# Fitting a nanobody to the surface of PqqD

The surface covered by this nanobody was mostly helical, with a short strand and adjoining loops along one side, and it mixed hydrophobic side chains with polar and acidic ones. It belonged to coenzyme PQQ synthesis protein D (PqqD) from Streptomyces.

Target sequence: MNLELPGHVSVTHTDDGGVLLDESTGEYWEINQSGAAVLRMLLEGASEQEAAQALIADLRPGEISPEGAVADIRELLAQLRAAELVVTS

Starting nanobody: DVQLVESGGGLVQPGGSLRLSCAASGFTFSISLMGWFRQAPGKEREFIGAIPYSEIFAFYAVSEKGRFTISRDNSKNTLYLQMNSLRPEDTAVYYCAAQRNMRPEDVRYDYWGQGTLVTVSS

In silico complex, binder last:
């Protein structure tokens, strides 16, 4: 998947997860630690399935099925797209 | 049939805190995206934040900048909104909302509670 941040959006890692800044509006969005890790993986070129495997094995072990992990990643992406914080190609 | 019932609203002084609850029934809680919205008198409904059924992600509109926190307890089918450092501008009806069977490109909420009023006043 080709996920990118628009030029006016930046992401910063924090102790609690991540912050997306829309530099054109000055508004911030906070995302938890698991979401920030997934977003980083996708921005680095990982597939949704690879990010789901990390959630299952490393970030939320024993808490989610493979199908649930993929669904949650797609929901995160849908919300970020609706807020114009990411684009896909 | 999905039902959402908010509670915990009321009158609070500036600087105070409230925790709102949203009891959900009539669906598989673990497969829904749930979120909080608010609507002040004469204003459009404002998105606060959302958390998916697995709790892997929590997403916020950060206009309230660290004062509001969303969480959920799947064992109780309940969504929470913790509000701290309340200001008169936070006076609004607060709504719980949910989606059933999310599609990746669809962010619309299908189910809404009746709302709970939060009034922040001296």
């Amino acid at each position: 998947m080709n996920l990118e941040l628009p030029g006016h959006v930046s992401v910063t890692h924090t102790d609690d997860g991540g912050v997306l800044l829309d530099e054109s509006t000055g508004e911030y969005w906070e995302i938890n630690q698991s979401g920030a890790a997934v977003l980083r993986m996708l921005l680095e070129g990982a597939s949704e399935q690879e990010a789901a495997q990390a959630l299952i094995a490393d970030l939320r072990p024993g808490e989610i099925s493979p199908e649930g992990a993929v669904a949650d990643i797609r929901e995160l992406l849908a919300q970020l797209r609706a807020a114009e914080l990411v684009v896909t190609s | 049939d999905v039902q959402l019932v908010e509670s915990g609203g009321g009158l609070v002084q500036p600087g105070g805190s409230l925790r709102l609850s949203c009891a959900a029934s009539g669906f598989t809680f673990s497969i829904s995206l749930m979120g909080w919205f608010r609507q002040a008198p004469g204003k459009e409904r404002e998105f606060i934040g959302a958390i998916p059924y697995s709790e892997i992600f929590a997403f916020y509109a950060v206009s309230e900048k660290g004062r509001f926190t969303i969480s959920r307890d799947n064992s109780k089918n309940t969504l929470y909104l913790q509000m701290n450092s309340l200001r008169p501008e936070d006076t609004a009806v607060y709504y719980c909302a949910a989606q059933r069977n999310m599609r990746p490109e669809d962010v619309r909420y299908d189910y809404w509670g009746q709302g709970t009023l939060v009034t922040v006043s001296s």

All structures and binding effects were computed from modelled interfaces, not measured. Each mutant was made from, and compared with, the best design so far, called the reference. Numbering is sequential along each chain rather than by an antibody scheme, and residues belong to the nanobody unless assigned to the target, PqqD.

## 1. Glutamate in place of Ser54

Ser54, in the second binding loop (CDR2), lay against target Ile64 and Asp72, hydrogen-bonding to that aspartate and, through its backbone, to target Arg60. Glutamate reduced predicted binding. No reliable pose emerged, but a negative charge beside the aspartate was probably unfavorable.

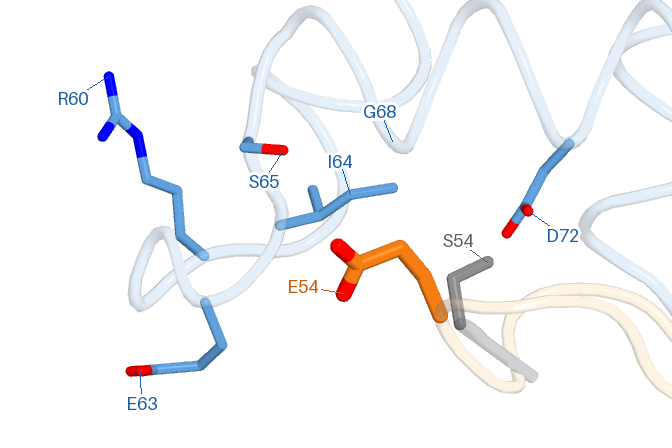
Glutamate (orange) in place of Ser54 (gray), with target residues including Arg60, Ile64 and Asp72 in blue. In every panel, a dashed line is a polar contact in that particular model; the discussion ignores those that don't recur across predictions.

## 2. Leucine in place of Phe57

Phe57, also in CDR2, rested on target Leu76. Predicted binding was reduced with leucine, and the nanobody could not be placed with confidence. In this version of the loop, the smaller side chain may have made too little hydrophobic contact.

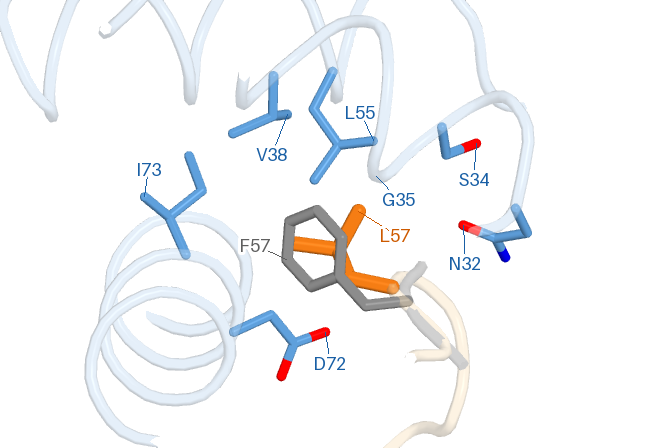
Leucine in place of Phe57, near target Val38, Leu55 and Ile73.

## 3. Glutamate in place of Ile56

Ile56 of CDR2 touched target Leu55 and Asp72, and its backbone hydrogen-bonded to target Asn32. The substitution reduced predicted binding, leaving the starting design as the reference. The pose was uncertain, though a carboxylate would plausibly suit neither a hydrophobic neighbor nor an acidic one.

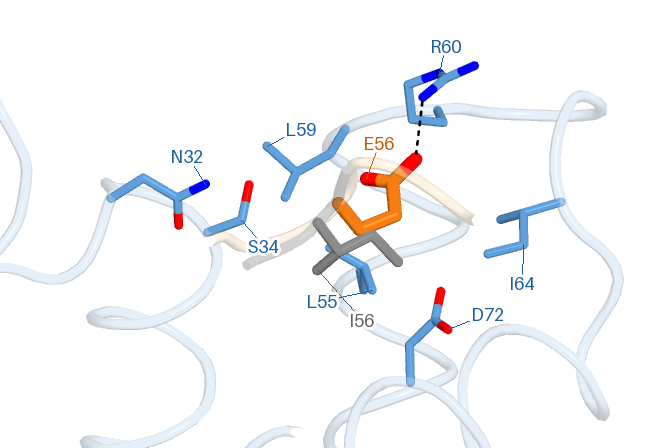
Glutamate in place of Ile56, near target Asn32, Leu55 and Asp72.

## 4. Threonine in place of Pro52, asparagine in place of Ser54, lysine in place of Ala58

Within CDR2, Pro52 only grazed target Asp72, Ser54 bonded to target Arg60 and Asp72, and Ala58 brushed target Glu30, Ile31 and Asn32. Predicted binding was greatly improved, and this mutant became the reference.

Thr52 and Asn54 both hydrogen-bonded to target Asp72, and Asn54 also bonded to the backbone of target Gly68. Lys58 paired backbone to backbone with target Asn32. Nearby, Tyr53, Phe59 and Ala61 gained packing, while Glu55 lost its backbone bonds to target Asn32 and Arg60. The loop seemed to have settled more closely against helix and strand, but no single substitution could be credited.

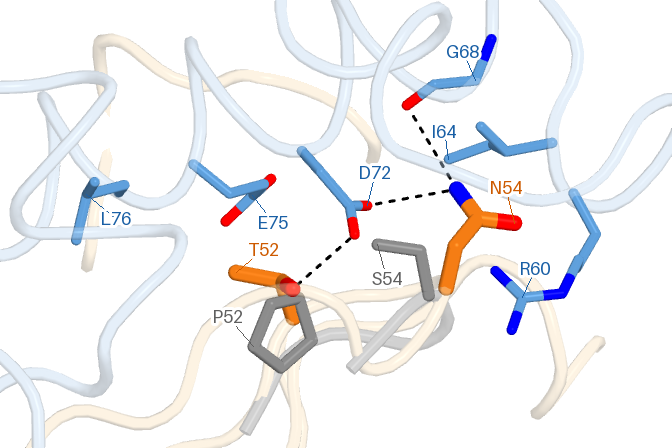
Asparagine in place of Ser54 and threonine in place of Pro52, near target Gly68, Asp72 and Glu75.

## 5. Tryptophan in place of Ile56

Ile56 now sat against target Leu55, Ile64 and Asp72. With tryptophan, predicted binding was reduced. The ring additionally reached target Ser34 and Leu59, but Tyr53 came away from target Ala71. Its bulk may have displaced the neighboring part of the loop, outweighing the added contact.

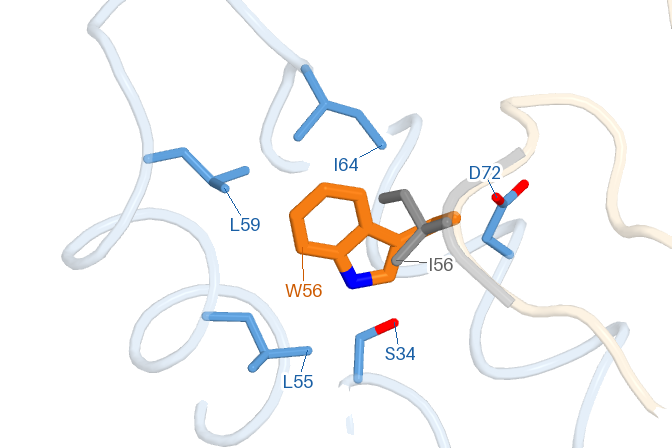
Tryptophan in place of Ile56, near target Ser34, Leu55, Leu59 and Ile64.

## 6. Valine in place of Pro104

Pro104, in the third binding loop (CDR3), made only glancing contact with target Ala78 and Arg81. Valine sharply reduced predicted binding. It touched target Arg74, but Thr52 lost its hydrogen bond to target Asp72, and both Thr52 and Tyr53 lost packing on the helix. Proline restricts the backbone, so it may have held a loop shape that supported contacts elsewhere.

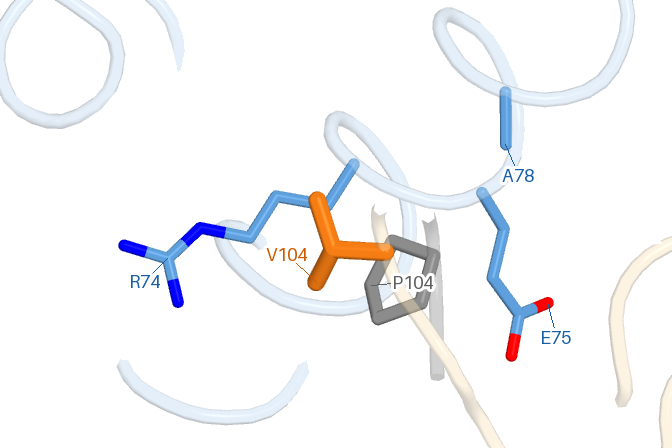
Valine in place of Pro104, near target Arg74, Glu75 and Ala78.

## 7. Histidine in place of Phe59, tyrosine in place of both Arg103 and Pro104

Phe59 of CDR2 covered a largely hydrophobic patch formed by target Trp29, Ile31, Gln79, Leu80, Ala83 and Leu85. In CDR3, Arg103 had no lasting contact and Pro104 very little. Predicted binding was greatly reduced.

The nanobody shifted, with His59 touching target Trp29 and hydrogen-bonding to target Glu27. Neither tyrosine engaged steadily, and Thr52 parted from target Asp72. A more polar ring at 59 or the missing proline could each have contributed, but the substitutions' effects could not be separated.

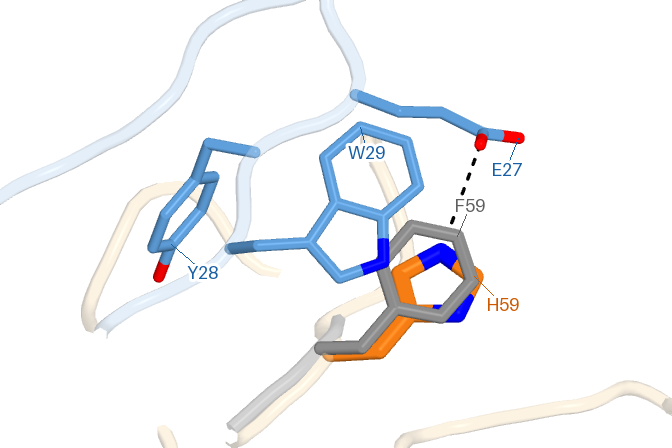
Histidine in place of Phe59, near target Glu27, Tyr28 and Trp29, with the reference laid onto the new pose.

## 8. Arginine in place of Tyr53, isoleucine in place of Val107

Tyr53 of CDR2 leaned on target Ala71 and Glu75, and Val107 of CDR3 on target Ala78 and Ala82. Together the substitutions improved predicted binding, and both were carried forward.

Arg53 kept the tyrosine's packing and added a salt bridge and a backbone hydrogen bond to target Glu75, while Ile107 met the same alanines as valine. Elsewhere, Ile56 reached target Ala69 and Ala61 left target Trp29. Either a better fit at 53 or fuller coverage of the alanines might have explained the gain.

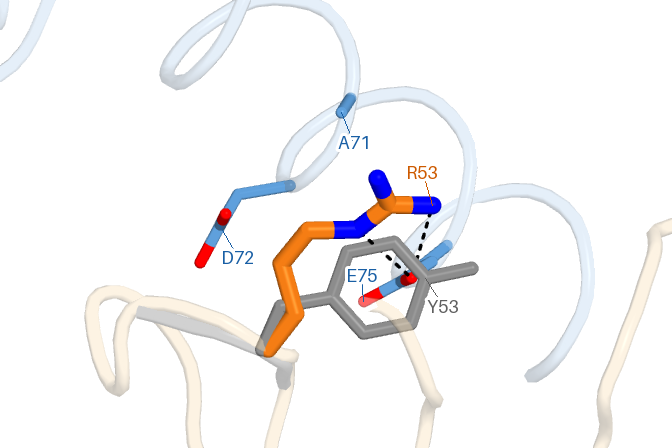
Arginine in place of Tyr53, near target Ala71, Asp72 and Glu75.

## 9. Arginine in place of Thr52

Thr52 hydrogen-bonded to target Asp72 and nestled against it and target Glu75. Predicted binding was reduced by a wide margin, and no dependable pose was found. Although arginine's charge complemented these acids, it was probably too large for the space.

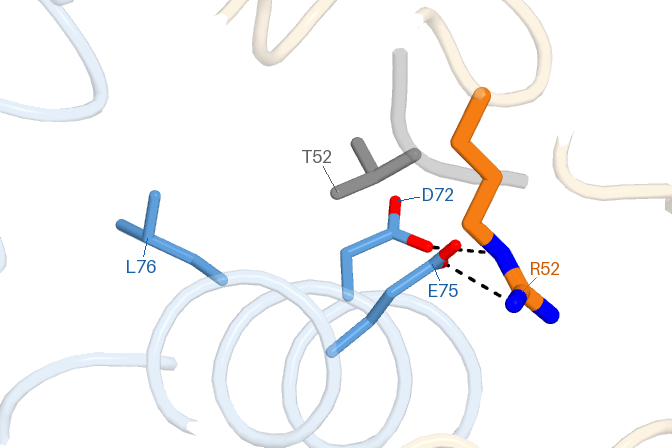
Arginine in place of Thr52, near target Asp72, Glu75 and Leu76.

## 10. Valine in place of Thr52

Valine resembles threonine in shape but has a methyl where Thr52 offered a hydroxyl to target Asp72. The exchange greatly reduced predicted binding. Val52 retained the packing without the hydrogen bond, and Arg53 gained a salt bridge to target Asp72 while losing packing on target Ala71 and Glu75. With size nearly constant, the hydroxyl was the likely missing ingredient.

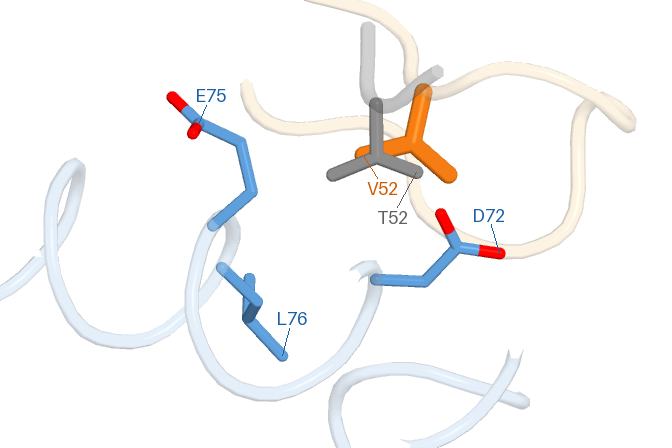
Valine in place of Thr52, near target Asp72, Glu75 and Leu76.

## 11. Glycine in place of Glu55

Glu55 of CDR2 contacted target Asp72 only through a backbone hydrogen bond. Glycine improved predicted binding, giving a new reference.

Gly55 itself scarcely met the target. Framework residues Tyr60 and Ala61 gained contact with target Glu30 and Trp29, respectively, while Phe59 and Tyr109 let go of target Gln79. Removing a negative charge near an acidic surface may have helped, as may glycine's backbone freedom.

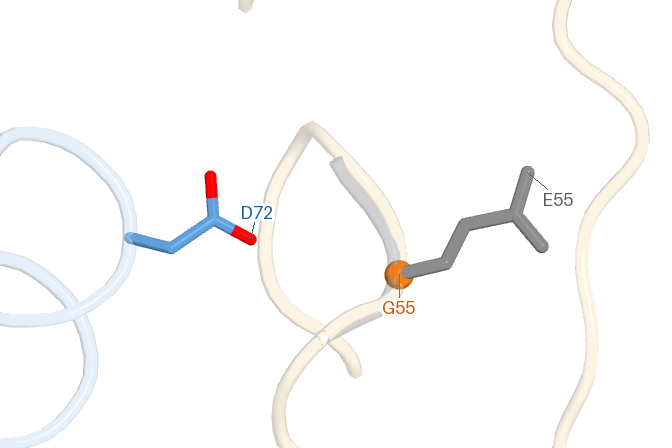
Glycine in place of Glu55, near target Asp72.

## 12. Tyrosine in place of Asn54

The side chain of Asn54 hydrogen-bonded to target Asp72 and the backbone of target Gly68. Predicted binding was reduced in this mutant. Tyrosine lay against both residues and target Ile64, but kept only the bond made by its own backbone. Packing apparently could not replace a small polar group's hydrogen bonds.

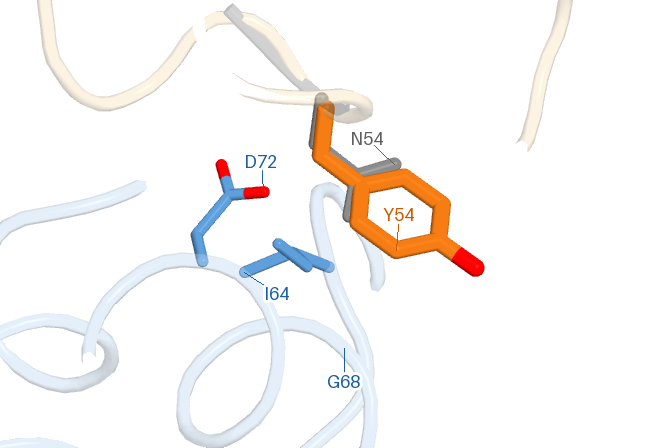
Tyrosine in place of Asn54, near target Ile64, Gly68 and Asp72.

## 13. Glutamate in place of Phe57

By now Phe57 occupied a pocket lined by target Ser34, Gly35, Val38, Leu55, Asp72, Ile73 and Leu76. Glutamate left predicted binding greatly reduced, with no trustworthy pose. Burying a negative charge among hydrophobic groups and beside an aspartate was the likely cost.

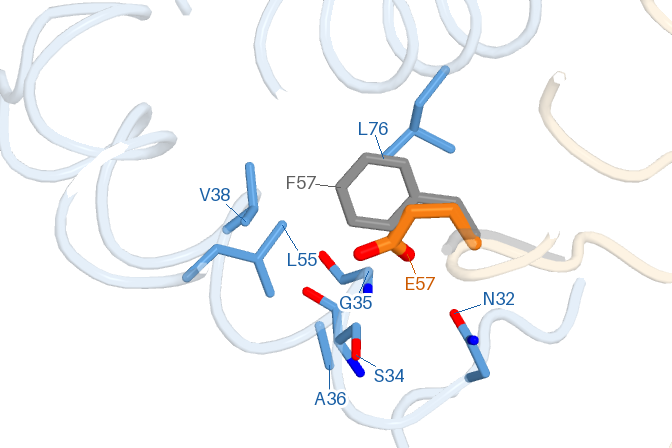
Glutamate in place of Phe57, laid onto the reference pose near target Val38, Leu55 and Leu76.

## 14. Glutamate in place of Arg53

Arg53 touched target Ala71 and formed a salt bridge with target Glu75. Predicted binding was essentially unchanged by reversing its charge, and the reference kept arginine. Glu53 sat close to the like charge of target Glu75, yet its backbone bonded to that residue and target Asp72. The salt bridge therefore seemed dispensable, and a doubtful explanation for the gain in mutant 8.

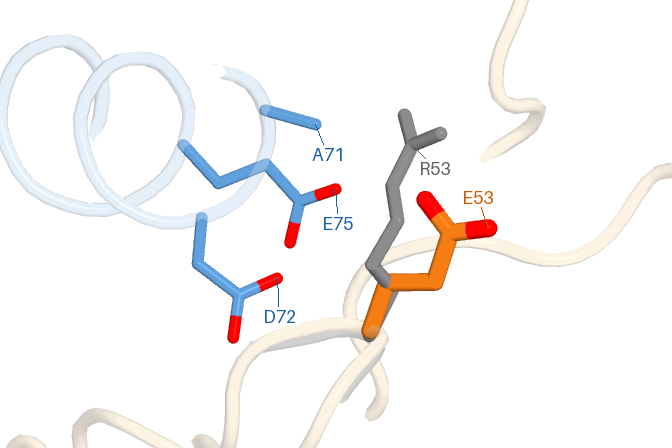
Glutamate in place of Arg53, near target Ala71, Asp72 and Glu75.

## 15. Leucine in place of Phe57

The substitution from mutant 2 was now made in the remodelled loop, where Phe57 sat among target Val38, Leu55, Ile73 and Leu76. This time predicted binding was improved, and leucine entered the reference.

Leu57 kept most of the pocket contacts, though not target Gly35 or Val38. Phe59 regained target Gln79, and Ile56 lost a backbone bond to target Asp72. The intervening substitutions may have positioned the loop so that a smaller hydrophobic residue fitted more easily. The value of a substitution evidently depended on the sequence around it.

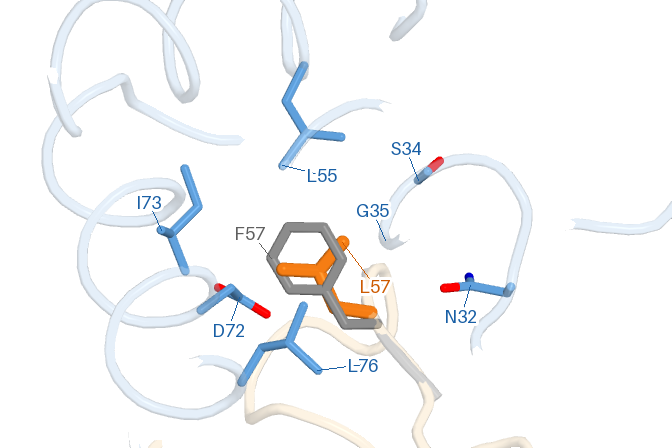
Leucine in place of Phe57, near target Leu55, Ile73 and Leu76.

## 16. Tyrosine in place of Thr52

Thr52 still bonded to target Asp72 and touched target Glu75. Tyrosine strongly reduced predicted binding. The nanobody moved, with Tyr52 lying against target Gln79 and Leu33 and Arg53 losing contacts on the helix. A hydroxyl on so long a side chain probably could not stand in for threonine's.

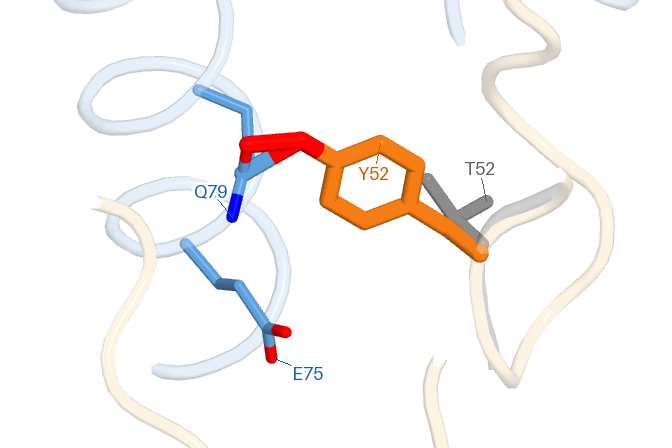
Tyrosine in place of Thr52, near target Glu75 and Gln79, with the reference laid onto the new pose.

## 17. Isoleucine in place of Leu33

Leu33, in the first binding loop (CDR1), rested against target Glu75 and Gln79. Predicted binding was greatly reduced with its isomer. Ile33 touched the same residues, so the contacts did not explain the result.

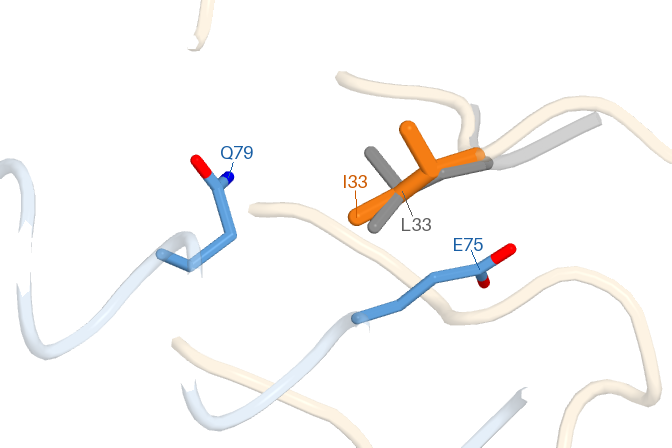
Isoleucine in place of Leu33, near target Glu75 and Gln79.

## 18. Tyrosine in place of Leu57, aspartate in place of Phe59

Leu57 sat in the pocket by target Leu55, Ile73 and Leu76, while Phe59 covered the patch around target Trp29, Ile31 and Leu80. The pair greatly reduced predicted binding and gave no convincing pose. Both put polar groups at hydrophobic sites, a probable penalty that could not be divided between them.

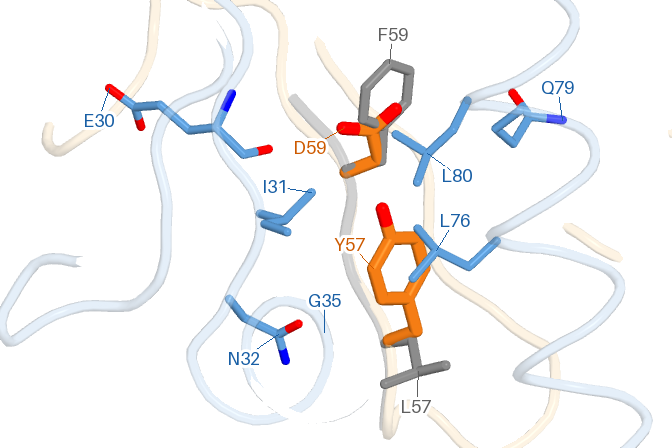
Tyrosine in place of Leu57 and aspartate in place of Phe59, laid onto the reference pose near target Ile31, Leu76 and Leu80.

## The resulting design

Mutant 15 was the best overall, with a confidently modelled interface and predicted binding greatly improved over the start. It carried the substituted residues Thr52, Arg53, Asn54, Gly55, Leu57, Lys58 and Ile107.

Final nanobody: DVQLVESGGGLVQPGGSLRLSCAASGFTFSISLMGWFRQAPGKEREFIGAITRNGILKFYAVSEKGRFTISRDNSKNTLYLQMNSLRPEDTAVYYCAAQRNMRPEDIRYDYWGQGTLVTVSS

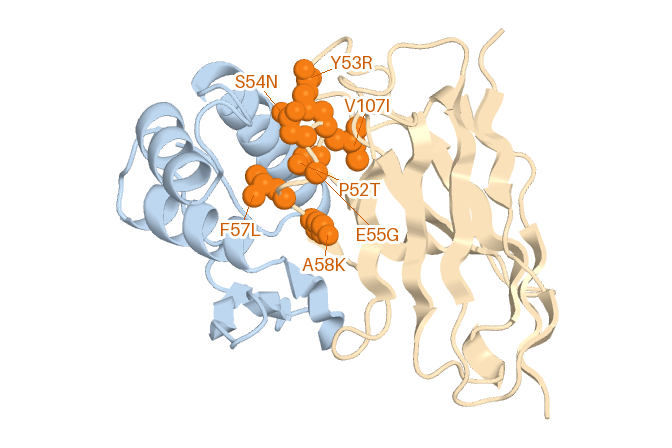
The final complex, with PqqD in pale blue, the nanobody in pale orange and side chains that differ from the start as orange spheres.

## What PqqD wanted from a binder

The predictions favored an interface carried mainly by CDR2. Small hydrogen-bonding side chains, threonine at 52 and asparagine at 54, suited target Asp72. Hydrophobic residues suited the adjoining surface: isoleucine at 56, phenylalanine at 59 and, once the loop had been remodelled, leucine at 57. Glycine was preferred to glutamate at 55, while 53 tolerated either charge. The backbones of Lys58 and Tyr60 paired with target Asn32 and Glu30, and Leu33 and Ile107 covered more of the helix.

The predictions argued against acidic residues at 54, 56 and 57, bulky ones at 52, 54 and 56, and removal of the hydroxyl at 52. Polar replacements at 59 also fared poorly, though they were tried only alongside other substitutions. Keeping Leu33 and Pro104 was strongly favored, even though their direct contacts gave little sign of their importance.